# Side-chain variation in a nanobody against GDP-mannose pyrophosphatase

The target was GDP-mannose pyrophosphatase from Balneolaceae.

Target sequence: MRKPFQFSKPSWGVVKDKKVFETPIFDLHEKTLDAPGQTLTHPFYVLQAPEWINVIALTPENDIVLVEQYRVGVDEVTLELPGGMVDDGESPLEAAKRELLEETGYSTDRWEMIGKTSSNPAILSNFTHLYIAYGCEKTAPQDTDGSEDIAIRVIPMDNFLDLARNGTVHHAIVLAAVAQYLLRERRSREY

Starting nanobody, numbered sequentially along the chain: QVQLQESGGGLVQAGGSLRLSCAASGSISSGYEMTWYRQAPGKQREWVATMDNDGITNYASSVEGRFTLSRDNAKNTVYLQMNSLKPEDTAVYYCNLISGRGDYWGQGTQVTVSS

Backbone model:
């Protein structure tokens, strides 16, 4: 087993942490920090958000289940993995199973953890938990709330990887999941 | 492949403490998430607490402040310290582990809190 990576820089201290604005999906915090060896003259701003999940969901035919939805932040319809927020009262894995079923109607009993990623650690507090689900089959109709308009796309995994390579898929978390998926395949070839 | 063994359940008076263990054996990857669930007779299974791959813990509001997760990485074992136990904590407690090799469940351990 490899030794953990040791960072050469220390963490900073949090002197003050004030919630300055609240929304249903994140809170804006203003933090005053104490950095070793320097005097800071301004606060830092952090979006405190719940943990997120994303799922690489594969059918028995090795097709991937994707979603299309409008994303207000970039003002585009994007192609993404099924995903969402981890709700109060559930584990990240439970959230992954729930979101896959709600957004796509697909389900399976065969799950593996493939990683965890921070999309923008300069300002976002949360991580996205990444899972892969094998043998997914459609077992229910799509069950999204009225504020979500999600279309399902099921395509061969190799076609999806081409869409990631050519920039059609540009969501950072989705690309991080692709990276972890590909890194798994490299490790499995060692044996 | 991965086998999970819960232990540490039993009968305890209200206000007492128990420590549950979930030991993983077999071929697991270097990282995993570990979750405790509980199920009382006639009720749905309820999430209790999760420790993620980085050791970050989260708790259901009903147990926060009373239950604490910890981990011994050398033994691939996660512990649930349960303090200030109440009769409503009575349930079969199950551990779940997800890793790069799969999603695994233990058989459960009974916790009974008498008033």
């Amino acid at each position: 087993m490899r030794k953990p990576f040791q960072f050469s820089k220390p963490s900073w201290g949090v002197v003050k942490d004030k919630k300055v604005f609240e929304t249903p999906i994140f809170d804006l915090h203003e933090k005053t920090l104490d950095a070793p060896g320097q005097t800071l003259t301004h606060p830092f701003y952090v979006l405190q958000a719940p943990e997120w999940i994303n799922v690489i969901a594969l059918t028995p035919e090795n097709d991937i289940v994707l979603v299309e939805q409008y994303r207000v932040g970039v003002d585009e319809v994007t192609l993404e993995l099924p995903g969402g927020m981890v709700d109060d009262g559930e584990s990240p894995l439970e959230a992954a199973k729930r979101e896959l079923l709600e957004e796509t109607g697909y389900s399976t009993d065969r799950w593996e953890m493939i990683g965890k990623t921070s999309s923008n650690p300069a300002i976002l507090s949360n991580f996205t938990h990444l899972y892969i689900a094998y043998g997914c089959e459609k077992t229910a109709p799509q069950d999204t709330d009225g504020s979500e308009d999600i279309a399902i796309r099921v395509i061969p995994m190799d076609n999806f990887l081409d869409l990631a390579r050519n920039g059609t898929v540009h969501h950072a978390i989705v690309l991080a999941a692709v990276a972890q998926y590909l890194l798994r395949e490299r490790r499995s070839r060692e044996y | 492949q991965v086998q999970l063994q819960e232990s540490g359940g039993g009968l305890v008076q209200a206000g007492g403490s128990l420590r549950l263990s979930c030991a993983a054996s077999g071929s697991i990857s270097s990282g995993y998430e570990m979750t405790w669930y509980r199920q009382a007779p006639g009720k749905q299974r309820e999430w209790v607490a999760t420790m993620d791959n980085d050791g970050i813990t989260n708790y259901a509001s009903s147990v926060e402040g009373r239950f604490t997760l910890s981990r011994d990485n050398a033994k691939n074992t996660v512990y649930l310290q349960m303090n200030s136990l109440k009769p409503e904590d009575t349930a079969v407690y199950y551990c779940n582990l997800i890793s790069g090799r799969g999603d695994y469940w233990g058989q459960g351990t009974q916790v009974t809190v008498s008033s």

All structures and binding effects described here were computed rather than measured, and however plausible, they remain predictions.

## 1. p.Thr50Pro/p.Asp54Tyr

The double mutation p.Thr50Pro/p.Asp54Tyr, in the nanobody's CDR2 loop, was computed to be unfavorable relative to the starting design. Proline restricts the backbone, and tyrosine replaced a small acid with a large aromatic ring. Neither design could be placed reliably on the target, however, so contacts did not explain the decline.

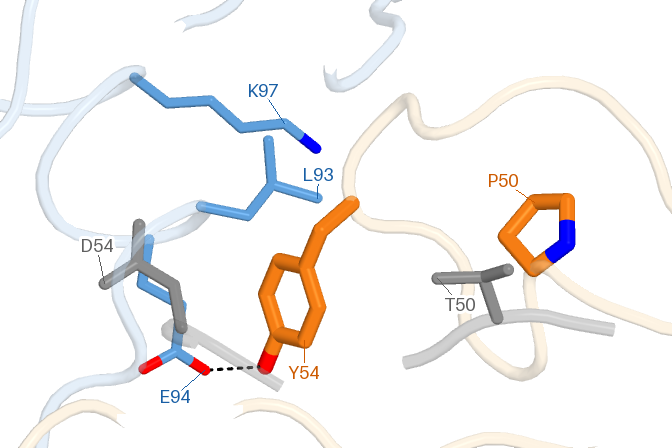
The p.Thr50Pro/p.Asp54Tyr sites, with the earlier binder laid onto the mutant's pose, old side chains in gray, new ones in orange, and target Leu93, Glu94 and Lys97 in blue. Each close-up shows one of several predicted models, with close polar atoms joined by dashes; the description keeps to bonds found in a majority of the models.

## 2. p.Gly102Ala

In CDR3, p.Gly102Ala was also computed to be unfavorable, and the starting design was retained. The added methyl group may have limited the conformations open to the loop, but with no dependable binding mode for either sequence, this remained conjecture.

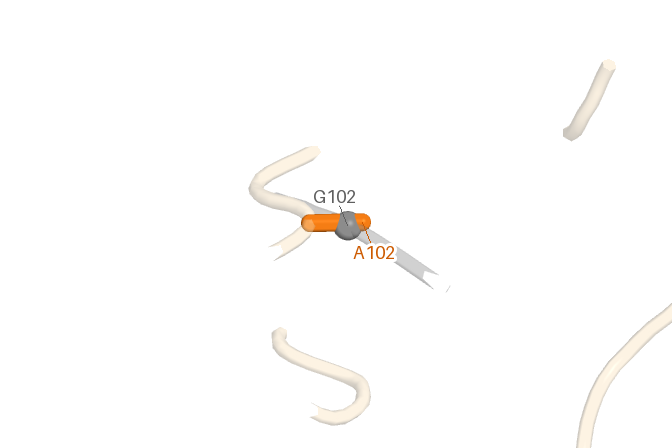
The p.Gly102Ala site, with the earlier binder laid onto the mutant's pose and no target residue near enough to draw.

## 3. p.Tyr32His

The CDR1 mutation p.Tyr32His gave an unfavorable computed result against the starting design. It exchanged a phenol for the smaller, more polar imidazole ring. The nanobody's position was uncertain before and after, leaving no particular interaction to blame.

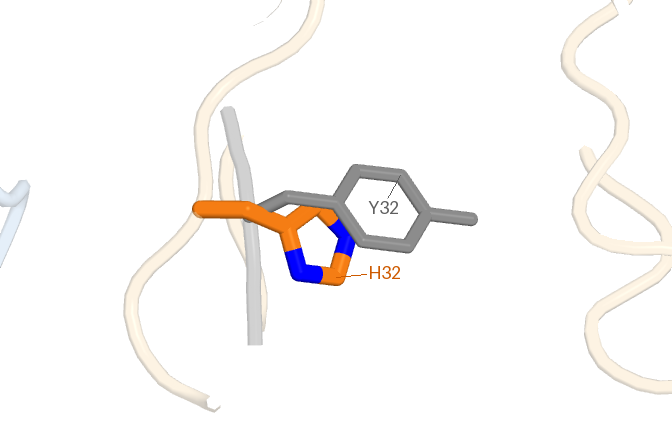
The p.Tyr32His site, with the earlier binder superposed on the mutant's pose and no target residue within drawing range.

## 4. p.Gly31Leu

The mutation p.Gly31Leu, in CDR1, was computed to be strongly favorable, and this mutant became the best design so far. With glycine, the nanobody had lacked a well-defined placement. With leucine it acquired one, and the new side chain lay against Met113, Ile114 and Gly115 in a target strand. Leucine offers a branched nonpolar surface where glycine has no side chain, and burying that surface against the strand probably helped anchor the loop.

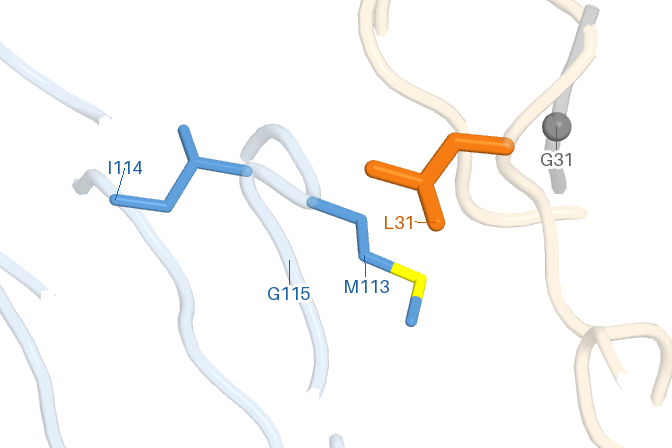
The p.Gly31Leu mutation beside target Met113, Ile114 and Gly115.

## 5. p.Ser99Ala

Made on the Leu31 design, p.Ser99Ala was computed to be strongly unfavorable. Ser99 of CDR3 had formed a backbone-to-backbone hydrogen bond with target Met113, whereas the mutant had no reliable binding mode. Alanine has the same backbone groups, so that bond alone did not explain the loss. The serine hydroxyl may have helped hold the loop in a suitable shape.

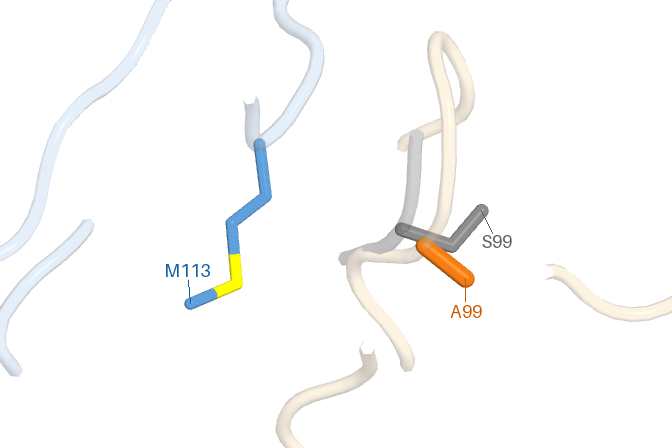
The p.Ser99Ala mutant laid onto the earlier design's pose, with target Met113.

## 6. p.Thr50Leu

A large unfavorable effect was computed for p.Thr50Leu in CDR2. The binder's Thr50 had only grazed target Ser91 and Pro92, at the start of a helix, and the leucine mutant could not be positioned with confidence. There may have been little room for a longer side chain, or the β-branched threonine may have supported the nanobody's own local structure.

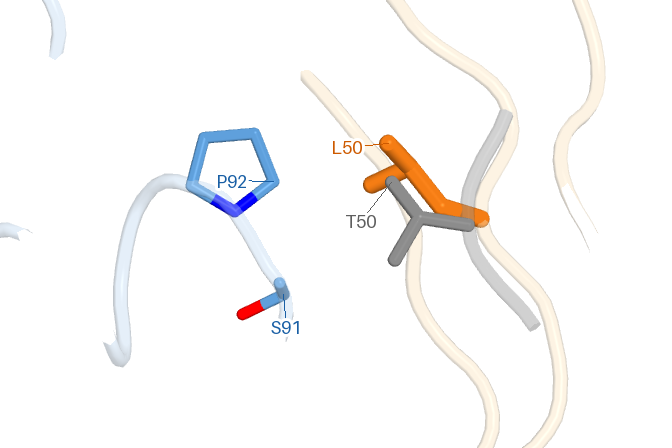
The p.Thr50Leu mutation near target Ser91 and Pro92.

## 7. p.Glu33His/p.Ile56Tyr

The combination p.Glu33His/p.Ile56Tyr was computed to be highly unfavorable. Glu33 in CDR1 had rested against target Met113 and hydrogen-bonded to target His129 and Tyr131, while Ile56 in CDR2 had made only glancing contact with target Lys116. The mutant lost its defined placement. Removing a carboxylate well suited to accepting those hydrogen bonds was a plausible cause, although the bulky tyrosine could also have contributed.

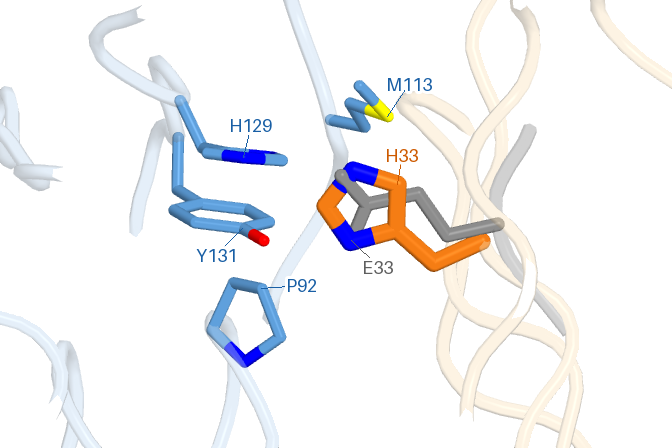
The p.Glu33His site, with the mutant laid onto the earlier design's pose beside target Pro92, Met113, His129 and Tyr131.

## 8. p.Ile56Asp/p.Asp103Glu

The combination p.Ile56Asp/p.Asp103Glu was computed to be favorable, and both mutations joined Leu31 in the best design so far. In CDR2, Asp56 formed a salt bridge with target Lys116, which isoleucine had merely brushed. In CDR3, Glu103 preserved the salt bridge that aspartate had made with target Lys97 and added packing against target Leu93, presumably through its extra methylene group. Both changes made chemical sense, but this mutant did not separate their contributions.

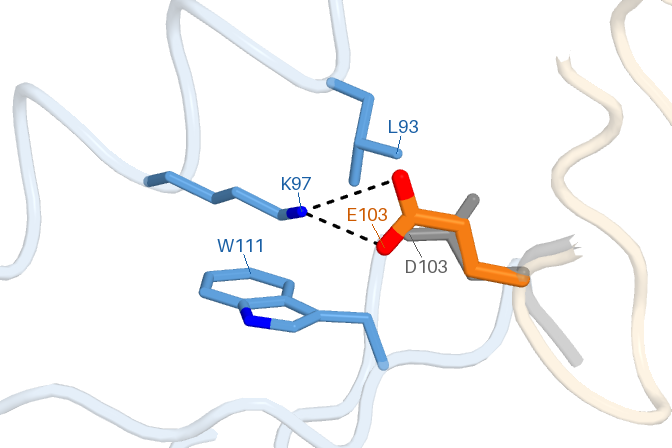
The p.Asp103Glu mutation with target Leu93, Lys97 and Trp111.

## 9. p.Glu33Asp/p.Glu103Asp

Shortening two binder acids through p.Glu33Asp/p.Glu103Asp was computed to be strongly unfavorable. Glu33 had reached target Met113, His129 and Tyr131, and Glu103 had engaged target Leu93 and Lys97; afterward, no trustworthy complex emerged. Since charge was conserved, reach and geometry probably mattered. Asp103 had been compatible with a defined complex earlier, which cast more suspicion on Asp33, although that mutation was not tested alone.

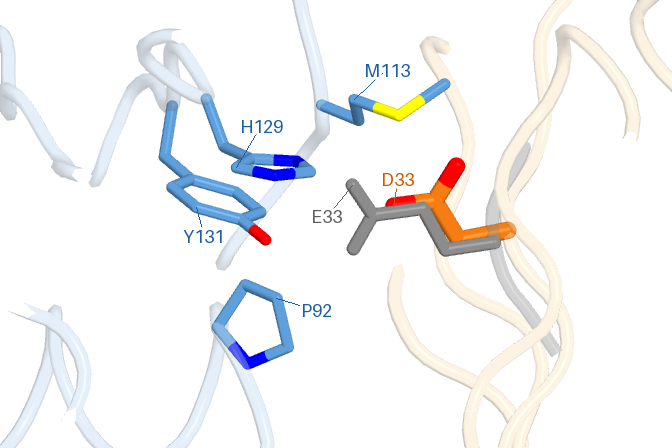
The p.Glu33Asp mutation with target Pro92, Met113, His129 and Tyr131.

## 10. p.Ser99Thr

The computed effect of p.Ser99Thr was favorable, and the mutation was carried forward. Like serine, the binder's Thr99 made a main-chain hydrogen bond to the backbone of target Met113, so the contacts did not account for the gain. Threonine retains the hydroxyl and adds a β-branch, which may have steadied an extended CDR3 conformation alongside the target strand.

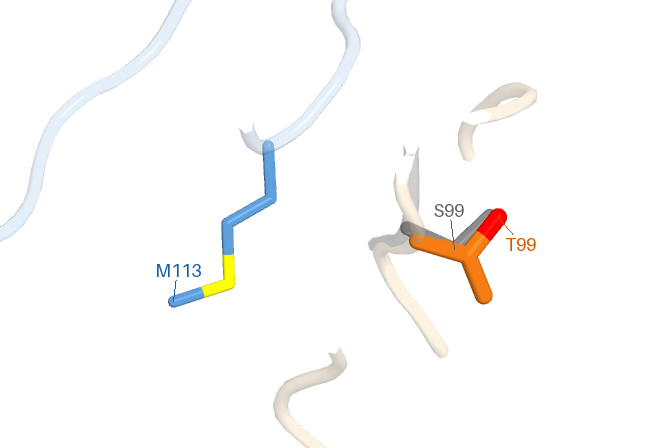
The p.Ser99Thr mutation next to target Met113.

## 11. p.Asp52Lys/p.Ile98Pro

On the Thr99 design, p.Asp52Lys/p.Ile98Pro was computed to be severely unfavorable. Asp52 of CDR2 had formed a salt bridge with target Lys116, and Ile98 of CDR3 had nestled among target Leu93, Trp111, Glu112, Met113 and Tyr131. The mutant's binding mode was unresolved. Lysine could have turned attraction into repulsion, while proline could have reduced nonpolar packing and distorted the backbone beside the binder's Thr99. Either might have sufficed.

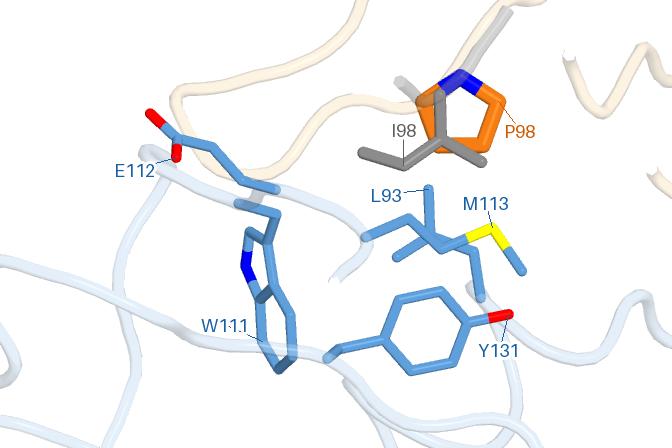
The p.Ile98Pro site, with the mutant laid onto the earlier design's pose among target Leu93, Trp111, Glu112, Met113 and Tyr131.

## 12. p.Tyr32Met/p.Ile98Tyr

For p.Tyr32Met/p.Ile98Tyr, the computed outcome was strongly unfavorable. The binder's Tyr32 had only skimmed target Met113, whereas Ile98 had occupied the largely hydrophobic patch around target Leu93 and Trp111. No convincing placement survived the changes. Tyrosine may have been too large or too polar for that patch, though a structural cost of methionine in CDR1 could not be excluded.

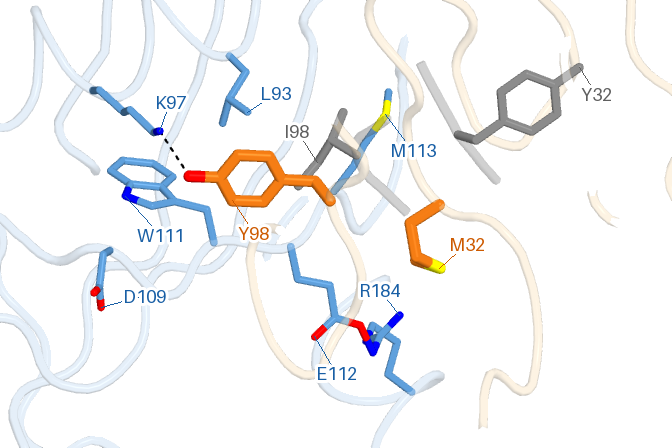
The p.Tyr32Met/p.Ile98Tyr mutations with target residues including Leu93, Trp111, Glu112 and Met113.

## 13. p.Thr99Phe

The mutation p.Thr99Phe was computed to be highly unfavorable. Phenylalanine kept no persistent contact with the target, the backbone hydrogen bond to target Met113 disappeared, and the nanobody shifted. In the new arrangement, binder Tyr37, Asp52 and Asp56 packed against target Ser91, Met113 and Lys116, respectively, but binder Leu31 left its site on the target strand. The large ring was apparently incompatible with the earlier alignment, and the new contacts did not compensate.

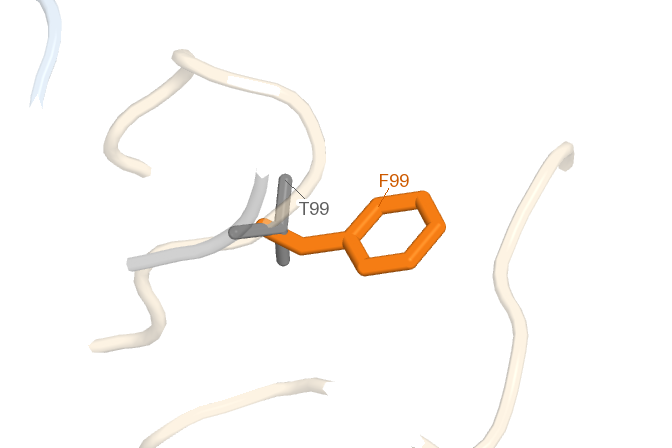
The p.Thr99Phe site, with the earlier binder laid onto the mutant's pose and no target residue close enough to show.

## 14. p.Thr35His

In CDR1, p.Thr35His was computed to be essentially neutral, and the best design so far kept threonine. Histidine packed against target Ser91, which threonine had scarcely reached. Closer contact with this small polar residue perhaps buried too little nonpolar surface to improve predicted binding.

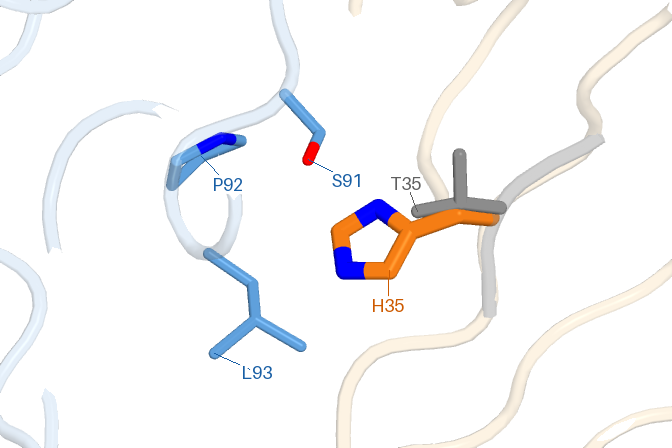
The p.Thr35His mutation near target Ser91, Pro92 and Leu93.

## 15. p.Asp54Gly

Little change was computed for p.Asp54Gly, which was not adopted. Asp54 of CDR2 had formed a salt bridge with target Lys116, while glycine made no lasting contact. The binder's Asp52 and Asp56 also paired with that lysine in the best design so far, which probably made this charge dispensable.

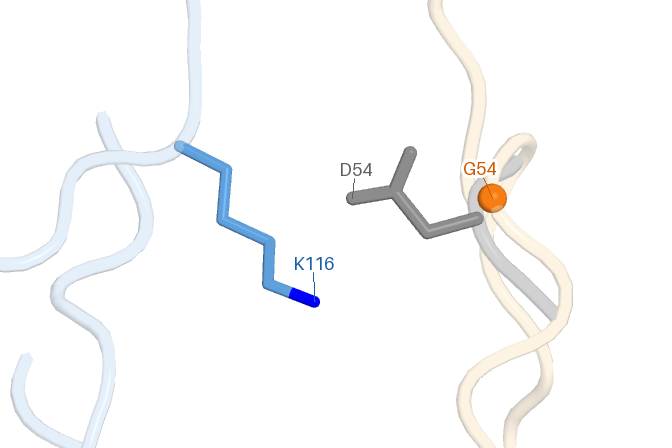
The p.Asp54Gly mutation beside target Lys116.

## 16. p.Glu103Tyr

The CDR3 mutation p.Glu103Tyr was computed to be strongly unfavorable. Tyrosine still lay against target Leu93, and it both packed against and hydrogen-bonded to target Lys97, but the salt bridge was gone. The binder's Ile98 also lost its contact with target Met113. A neutral ring thus seemed a poor substitute for the carboxylate, whether through lost charge pairing, disturbed packing nearby, or both.

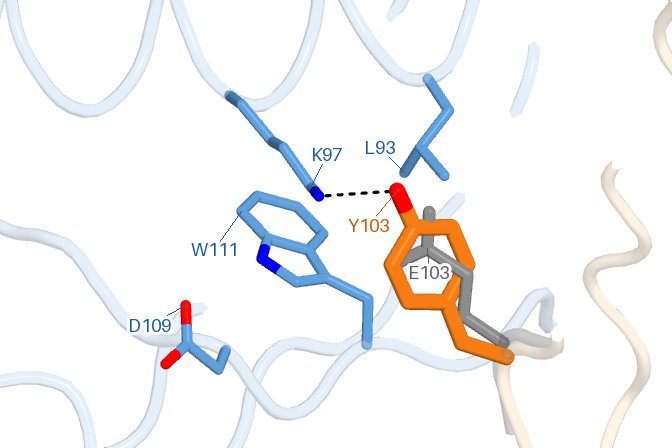
The p.Glu103Tyr mutation with target Leu93, Lys97, Asp109 and Trp111.

## 17. p.Ile98Leu/p.Arg101Tyr

Together, the CDR3 mutations p.Ile98Leu/p.Arg101Tyr were computed to be very unfavorable. Ile98 had fitted against target Leu93, Trp111, Glu112, Met113 and Tyr131, while Arg101 had made marginal contact with target Glu112. The mutant could not be placed reliably. Leucine differs from isoleucine only in branching, so the patch may have been selective for shape. Alternatively, losing arginine near an acidic target residue may have mattered.

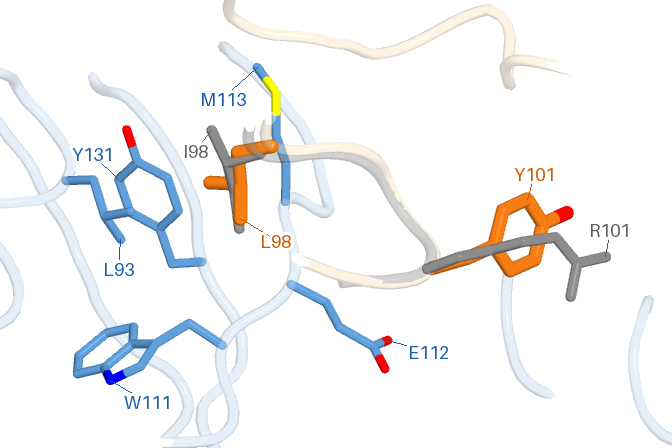
The p.Ile98Leu/p.Arg101Tyr mutations with target Leu93, Trp111, Glu112, Met113 and Tyr131.

## 18. p.Asp56Ala

The mutation p.Asp56Ala was computed to be about neutral, and aspartate was retained. Alanine gave up the salt bridge to target Lys116 and formed no stable contact in its place. As at binder position 54, neighboring acids probably covered the loss. This also suggested, without proving it, that the gain in mutant 8 owed more to Glu103 or to removal of Ile56 than to the added salt bridge.

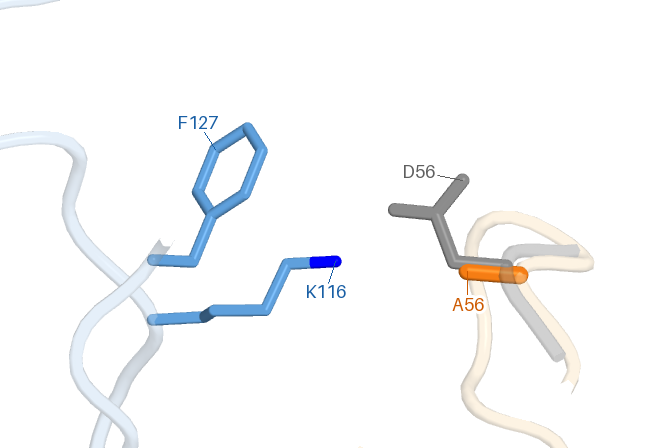
The p.Asp56Ala mutation with target Lys116 and Phe127.

## The resulting design

The best design overall was mutant 10, which carried p.Gly31Leu/p.Ile56Asp/p.Ser99Thr/p.Asp103Glu. Relative to the start, this set was computed to be strongly favorable, and the interface was predicted with confidence.

Final sequence: QVQLQESGGGLVQAGGSLRLSCAASGSISSLYEMTWYRQAPGKQREWVATMDNDGDTNYASSVEGRFTLSRDNAKNTVYLQMNSLKPEDTAVYYCNLITGRGEYWGQGTQVTVSS

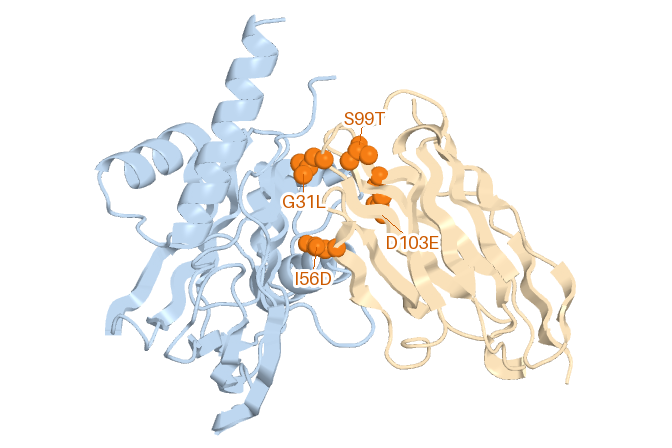
The whole final complex, with the target in pale blue, the binder in pale orange, and side chains that differ from the start as orange spheres.

## What the predictions favored

The predictions favored a binder that gripped the target strand around Met113 and the adjoining helix bearing Leu93 and Lys97. Nonpolar packing came from binder Leu31, the source of the largest computed gain, and from Ile98, whose branched aliphatic side chain sat between helix and strands. At binder position 99, a small hydroxyl-bearing residue, preferably threonine, best supported backbone pairing with target Met113.

Long acidic side chains were preferred at binder positions 33 and 103, the former hydrogen-bonding to target His129 and Tyr131 and the latter pairing with target Lys97. An acidic CDR2, with Asp52, Asp54 and Asp56, complemented target Lys116, although Asp54 and Asp56 could each be spared individually. Other modelled contacts went untested: framework Tyr37 met target Ser91 and Glu94, framework Trp47 covered target Gly89 through Ser91, and the backbone of binder Gly100 hydrogen-bonded to target Arg184.

In the binder, the predictions argued against alanine or phenylalanine at position 99, leucine at 50 and tyrosine at 103. Every mutant that replaced Glu33, Asp52 or Ile98 also fared much worse, always alongside a second mutation, so keeping those residues was the cautious choice. Extra bulk at lightly contacting positions, such as 35 and 50, brought no predicted benefit.